Nanobody variants against a DoxX family protein

The target was a DoxX family protein: MFNYMNNLYIAKEMYNAGKGKLQGNEDLAKLFDEFGYSEEMMKVVGGVETAGAVLLALSIFSKKFNQAGALLVEGVMLGAIYSHLKAGHGYDATKNARNILALNTTSLLTSFKKDK

The starting nanobody, numbered sequentially along its chain, was: EVQLVESGGGLVQPGGSLRLSCAASGFTFDDYPMSWVRQAPGKGLEWVATIIDVFDLRYYVDSVKGRFTISRDNAKKSLYLQMNSLRAEDTAVYYCARIDPEQQNAEDADDFEHRGQGTLVTVSS

Predicted starting complex, target first:
């Protein structure tokens, strides 16, 4: 069914996103300003993304890491979708977040299933 | 075909050091997290360490933390385990192992489908 390599893909995407926010990437700072968020909030989101990424990478050791990491990523992806729509960026602007959300939701649900 | 060949084992005194190597072939080495597992005489397999190089993330069983360092060289398709401050309880056959897509728990050393033939490390006075 859903496997660890899919979790690792989500983790890679979230790590890259979080690192950019924590490093104060100029384009991301402009995007968060359009969302109405402070640079401090951007760095908080970057921290959450990075924590989610690490937890998903560690999911091969425990379903609890999968559950925690996927919950963090779920919240951030829903927040990203909401923020793009509220800022008037249009439905197409949410495509990347929607794609990651779909994979991440599957990972989250699978993390509660019994081991085979 | 996946091939993993361990080397570098031997006899060493307590407190000594040893570096294990693993040569990988038959798969895209860069795409897979890698682990070391070990089997002490008369005992089951025990997971030792995993490297997930996407984040330079290195995770160890508690008994070896601070003494062992897992590393890899993707250009050479090689995995390494630097073992310092060796103890008698580290005596085991050490296996290089690949994390597979269907694997459910890296700490369950029996879940590793692809591992080498092993290299013996003996820590004795």
């Amino acid at each position: 069914m859903f496997n660890y390599m899919n979790n690792l893909y989500i983790a890679k995407e979230m790590y890259n996103a979080g690192k950019g926010k924590l490093q104060g990437n100029e384009d991301l700072a402009k995007l968060f300003d359009e969302f109405g968020y402070s640079e401090e909030m951007m760095k908080v989101v970057g921290g959450v993304e990075t924590a989610g990424a690490v937890l998903l990478a560690l999911s091969i050791f425990s379903k609890k890491f999968n559950q925690a990491g996927a919950l963090l990523v779920e919240g951030v992806m829903l927040g990203a979708i909401y923020s793009h729509l509220k800022a008037g960026h249009g439905y197409d602007a949410t495509k990347n977040a929607r794609n990651i959300l779909a994979l991440n939701t599957t990972s989250l649900l699978t993390s509660f299933k019994k081991d085979k | 075909e996946v091939q993993l060949v361990e080397s570098g084992g031997g006899l060493v005194q307590p407190g000594g050091s040893l570096r294990l190597s693993c040569a990988a072939s038959g798969f895209t080495f860069d795409d897979y997290p890698m682990s070391w597992v070990r089997q002490a005489p008369g005992k089951g397999l025990e997971w030792v360490a995993t490297i997930i190089d996407v984040f330079d993330l290195r995770y160890y069983v508690d008994s070896v933390k601070g003494r062992f360092t897992i590393s890899r060289d993707n250009a050479k398709k090689s995995l390494y385990l630097q073992m310092n401050s060796l103890r008698a309880e580290d005596t085991a056959v050490y296996y290089c192992a690949r994390i597979d897509p269907e694997q459910q728990n890296a700490e369950d050393a029996d879940d590793f489908e692809h591992r080498g033939q092993g290299t013996l490390v003996t820590v004795s006075s």

All structures and outcomes here are computed predictions, and none was checked by experiment.

1. A106F, in CDR3 of the binder, was a large predicted regression from the starting design. A106 had made a backbone-to-backbone hydrogen bond with target I60 and nestled against I60 and F61. With phenylalanine there, the binder could not be placed reliably. Main chains that close together probably left no room for a ring.

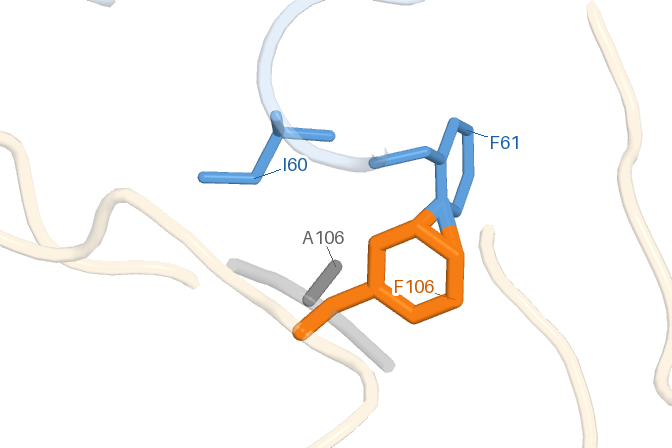
A106F beside target I60 and F61, with the old side chain gray, the new one orange and target residues blue. Here and below, any dashes link polar atoms that lie close in one sampled model; only those that persist from model to model count as bonds in the text.

2. The next variant modeled was P33L, in CDR1, and it appeared to impair binding severely. The proline had rested against L8 on a target helix, whereas the leucine variant found no well-defined binding mode. Leucine is longer and lacks proline's restraint on the backbone, so either crowding or a change in loop shape could have been responsible.

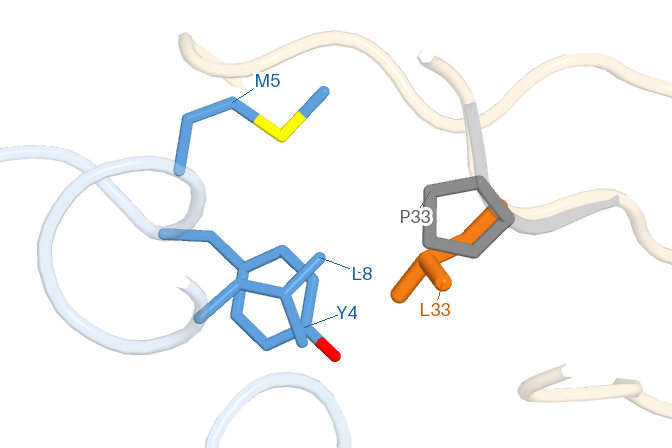
P33L laid onto the earlier design's pose, with target Y4, M5 and L8.

3. In silico, E107D in CDR3 lowered affinity for the target. E107 had lain against target F61, and with aspartate the arrangement of the complex became uncertain. The substitution kept the charge and removed a methylene, which suggested that glutamate's reach toward the aromatic ring mattered.

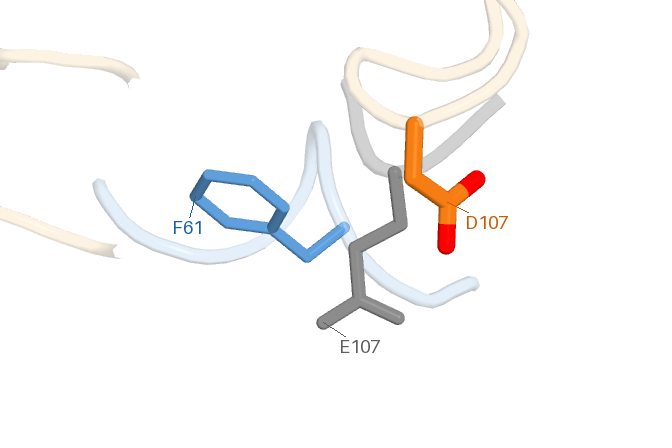
E107D next to target F61.

4. With I99V in CDR3, the predicted complex seemed more loosely bound. I99 had bridged target Y4 and I60, which are far apart in sequence, and the valine variant gave no dependable structure of the complex. Valine retains the branched, hydrophobic character but may have been too short to fill that space.

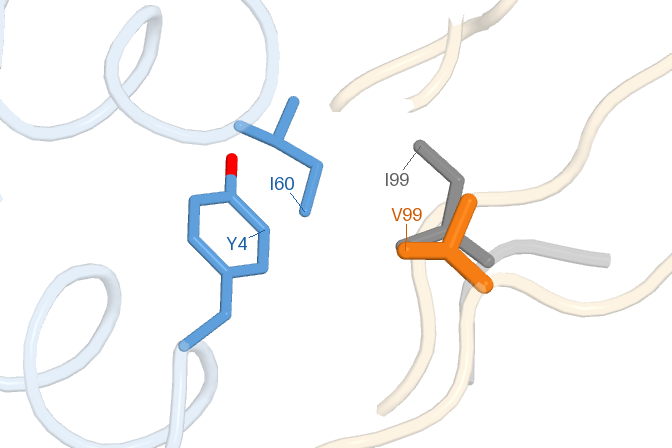
I99V with target Y4 and I60.

5. The computed verdict on D31N, in CDR1, was that binding held about steady. Aspartate and asparagine alike only grazed target M5, so the charge at this peripheral position apparently counted for little. The substitution was not carried forward.

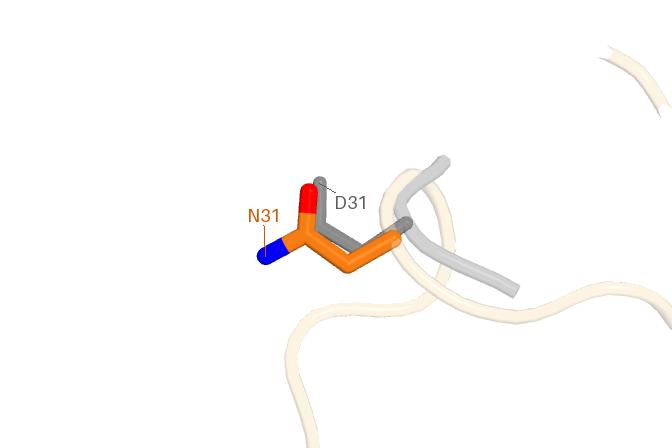
D31N, with no target residue close enough to be drawn.

6. A106W in CDR3 was predicted to fall far behind the running best, still the starting design. Alanine had sat against target I60 and F61, hydrogen-bonded to the I60 backbone, but tryptophan left the binder without a credible placement. As with phenylalanine, excess bulk was the likely cause.

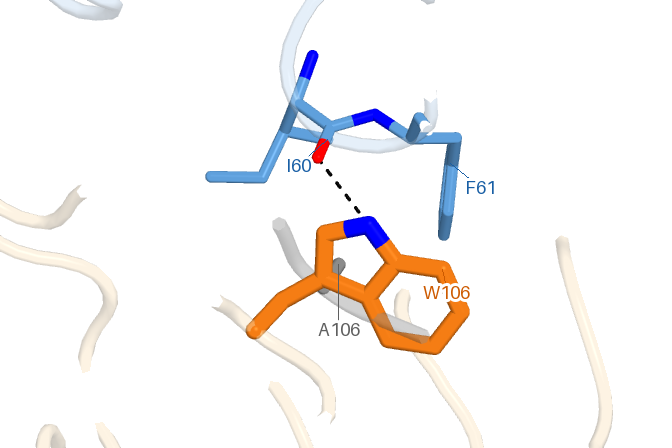
A106W beside target I60 and F61.

7. When V54E in CDR2 was modeled, it appeared to weaken binding greatly. The binder's valine had leaned on target K12. Glutamate might in principle pair with that lysine, yet no trustworthy complex emerged. Much of a lysine side chain is hydrocarbon, and the valine may have been using that nonpolar surface, where a carboxylate would be costly to bury.

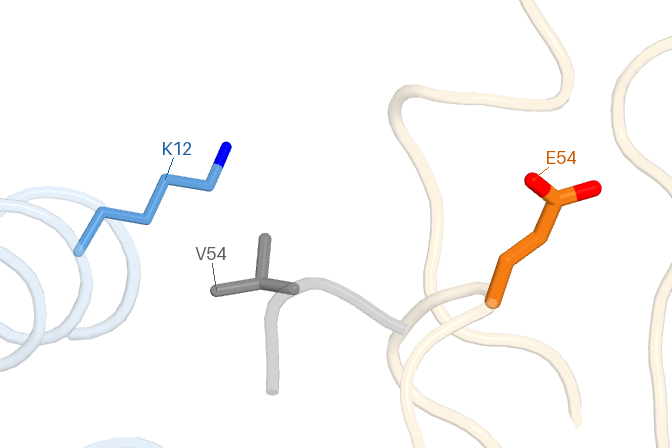
V54E laid onto the earlier design's pose, with target K12.

8. In silico, Y59M in CDR2 raised affinity, and this variant became the running best. Methionine lay against target L58 and F61 just as tyrosine had, so the contacts alone did not explain the gain. A flexible, nonpolar chain may have fitted that hydrophobic helical surface better than a rigid phenol.

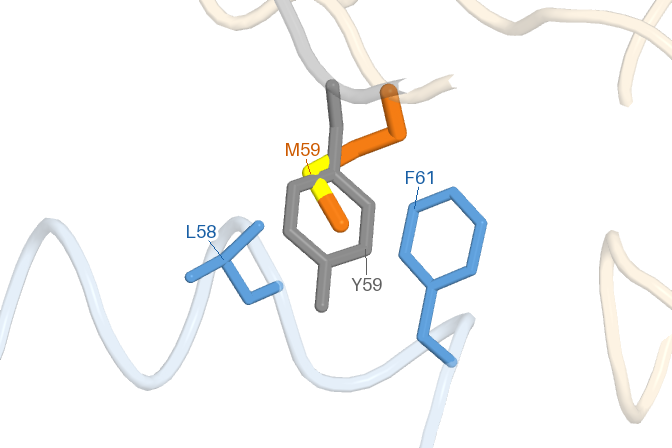
Y59M with target L58 and F61.

9. With Q104Y added in CDR3, the modeled complex seemed far more loosely bound than the Y59M running best. Q104 had only brushed target I60 and D115, yet the tyrosine variant had no settled position on the target. Such light contacts did not account for so large a loss, though the ring might have disturbed the loop.

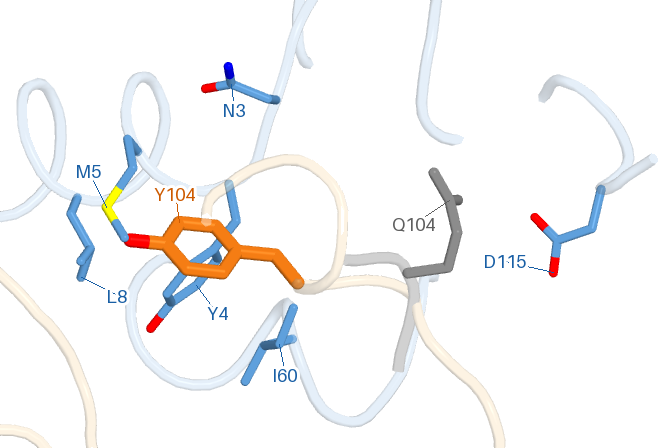
Q104Y laid onto the earlier design's pose, with target N3, Y4, M5, L8, I60 and D115.

10. For A106P in CDR3, the verdict was much worse predicted binding. Alanine's fit against target I60 and F61 gave way to an ill-defined complex. Proline has no amide hydrogen to donate and constrains the main chain, so it may have upset the backbone pairing with I60, besides adding bulk.

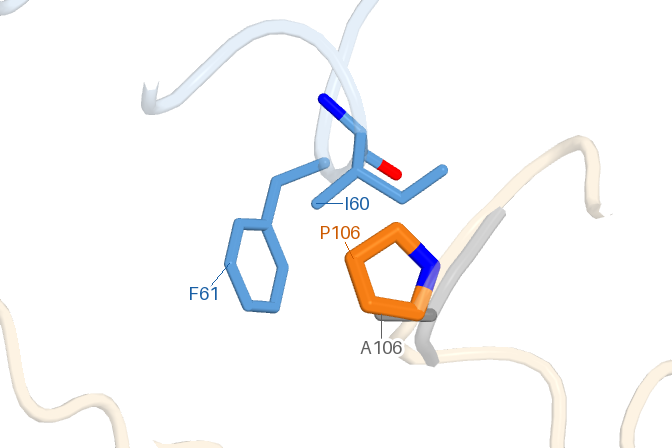
A106P laid onto the earlier design's pose, with target I60 and F61.

11. N105D, in CDR3, was a computed step back from the running best. Both side chains made only glancing contact with target I60 and F61, so the contacts offered no explanation. Since the two are nearly the same shape, a negative charge near hydrophobic residues was a plausible cost.

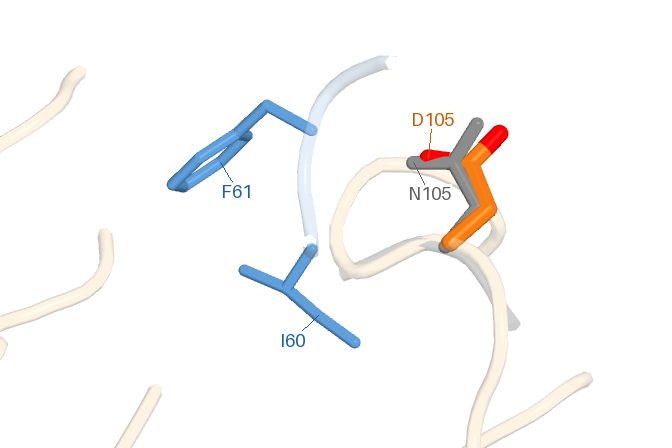
N105D near target I60 and F61.

12. Modeled at the same position, N105V appeared to impair binding severely. Asparagine had skirted target I60 and F61, and with valine the binder's orientation was uncertain. A nonpolar side chain thus did no good despite those hydrophobic neighbors. Taken with N105D, this hinted that neutral asparagine supported the local loop conformation, which a beta-branched residue might strain.

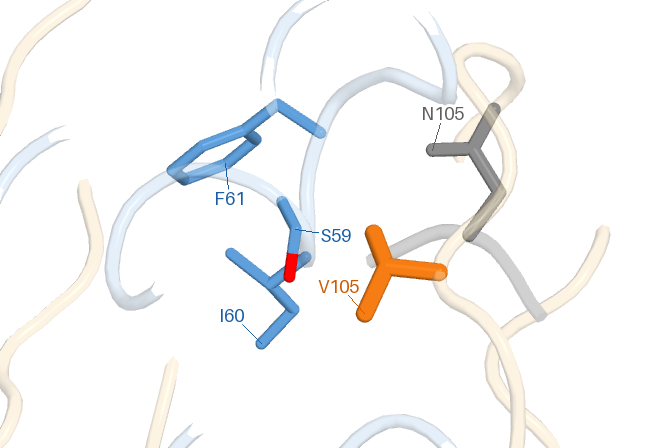
N105V with target S59, I60 and F61.

13. In silico, P33V in CDR1 reduced affinity. Proline had packed against target L8, whereas valine only skimmed Y4 and L8. The loss was milder than with leucine, but both results suggested that proline's compact ring and fixed backbone mattered more than hydrophobicity alone.

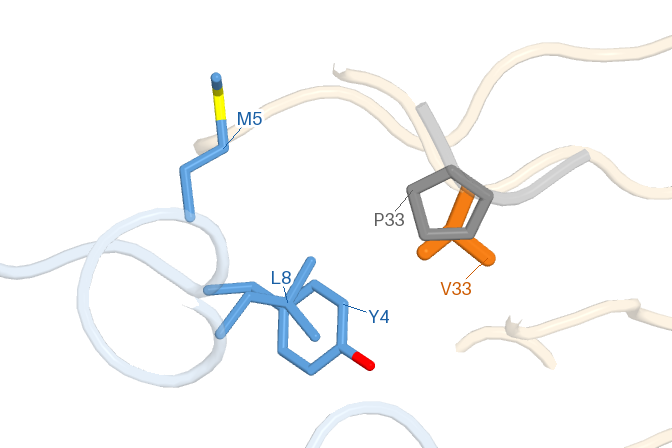
P33V with target Y4, M5 and L8.

14. With P101S in CDR3, the predicted complex seemed about as tightly bound as before. Proline's packing against target M5 was replaced by faint serine contacts with N3 and M5. The ring was apparently dispensable in this background, but serine offered no clear gain, and P101 stayed.

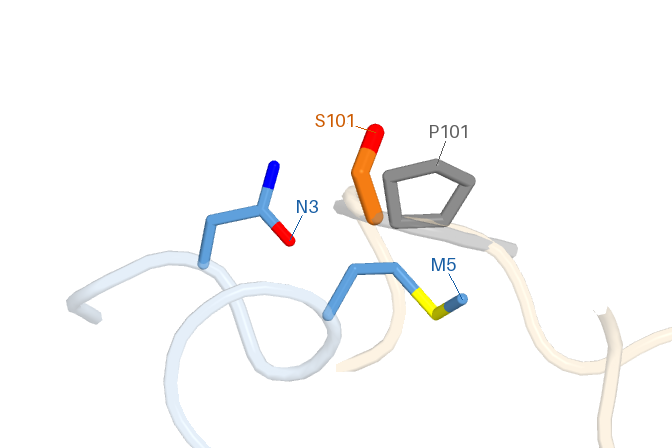
P101S near target N3 and M5.

15. The computed verdict on T50M, in CDR2, was sharply worsened binding. T50 had sat against target F61, and the methionine variant could not be positioned with confidence. Binder W47, M59, A106 and E107 also surrounded that ring, so a longer side chain probably had nowhere to go.

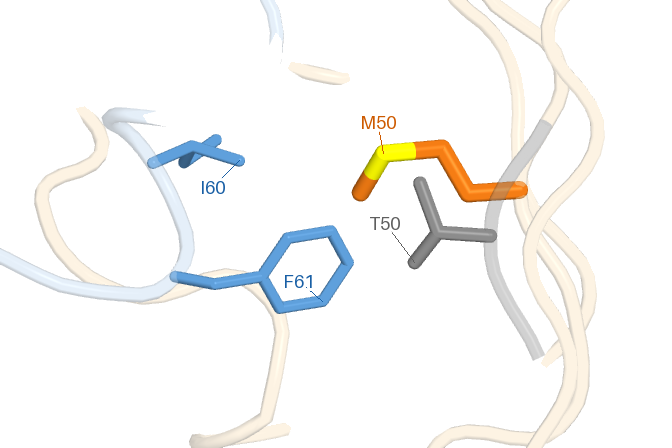
T50M beside target I60 and F61.

16. Q103R in CDR3 was a large predicted regression from the running best. Glutamine had scarcely reached target I60, yet arginine yielded no reliable complex. That marginal contact did not explain the result; the added length or positive charge may have unsettled CDR3.

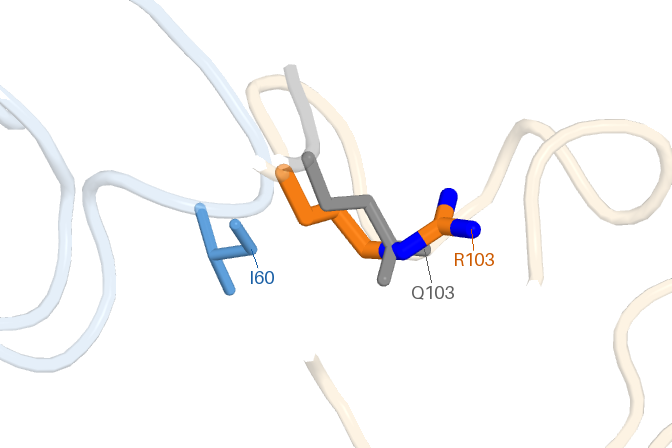
Q103R near target I60.

17. The substitution modeled next was F55G, in CDR2, and it appeared to enhance binding greatly, joining Y59M in the running best. F55 had covered target A11, Y15, A53 and A57, while glycine merely grazed Y15. Elsewhere, however, binder P33 gained packing against target Y4, and binder P101 gained a backbone-to-backbone hydrogen bond with the same residue. The phenyl ring may have propped the binder away from a better seat, or glycine may have let CDR2 relax.

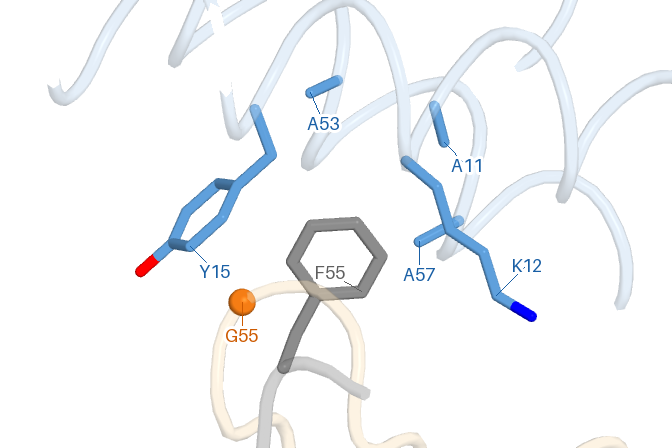
F55G with target A11, K12, Y15, A53 and A57.

18. In silico, V54D in CDR2 lowered affinity steeply. In the running best, the binder's V54 was by then nested among target L8, A11, K12, Y15 and A57, and aspartate left no convincing binding mode. As with glutamate, the likely problem was a charge against largely nonpolar surface, which the nearby lysine did not offset.

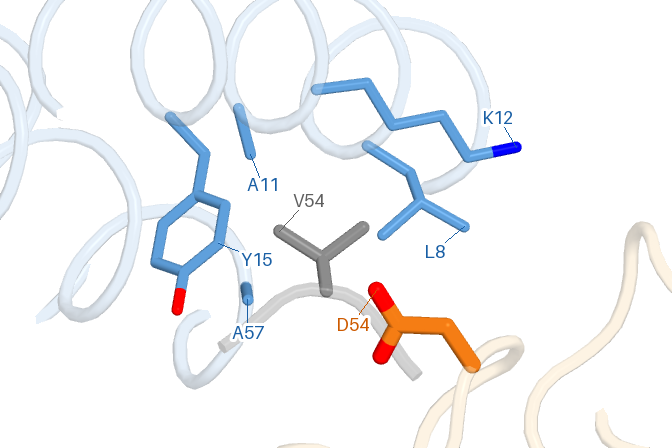
V54D laid onto the earlier design's pose, with target L8, A11, K12, Y15 and A57.

The best design overall was F55G/Y59M, which had a confidently modeled interface and was predicted to bind far better than the start: EVQLVESGGGLVQPGGSLRLSCAASGFTFDDYPMSWVRQAPGKGLEWVATIIDVGDLRMYVDSVKGRFTISRDNAKKSLYLQMNSLRAEDTAVYYCARIDPEQQNAEDADDFEHRGQGTLVTVSS

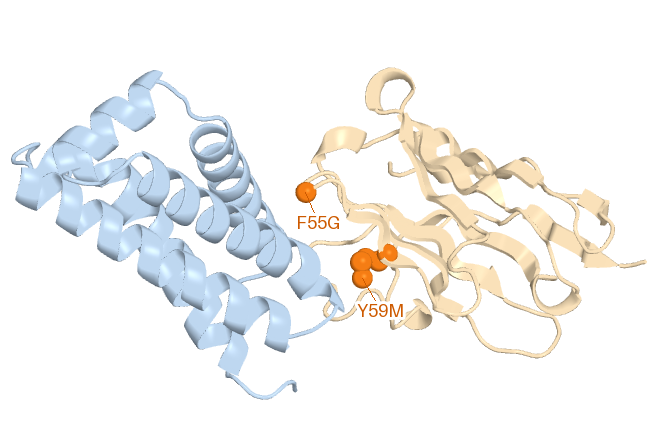
The whole final complex, with the target pale blue, the binder pale orange and the F55G/Y59M substitutions marked by orange spheres.

Taken together, the predictions favored a binder that fitted closely against a mostly helical, hydrophobic face of the target. Target F61 was a focus, surrounded by binder W47, T50, M59, A106 and E107. Here the preference was for a short side chain at binder position 50, methionine over tyrosine at 59 and glutamate over aspartate at 107. Position 106 favored alanine, whose backbone paired with target I60, over aromatic rings or proline.

Around target Y4, M5 and L8, the interface was carried by binder Y32, P33, I99 and P101. Proline at 33 and the full length of isoleucine at 99 were preferred. Position 101 tolerated serine, although that was tested before its hydrogen bond to target Y4 appeared. In CDR2, I52 met target A57, and L57 met target V54 and L58, but neither binder position was varied. Beside them, the predictions favored nonpolar valine at binder position 54 and glycine at 55, even though phenylalanine there had touched more of the target.

The models argued against acidic residues at binder positions 54 and 105, against extra bulk at 33, 50 and 106, and against treating Q103, Q104 and N105 as free to change because their contacts were light. They favored compact or adaptable side chains that let the binder's main chain come within hydrogen-bonding distance of target Y4 and I60.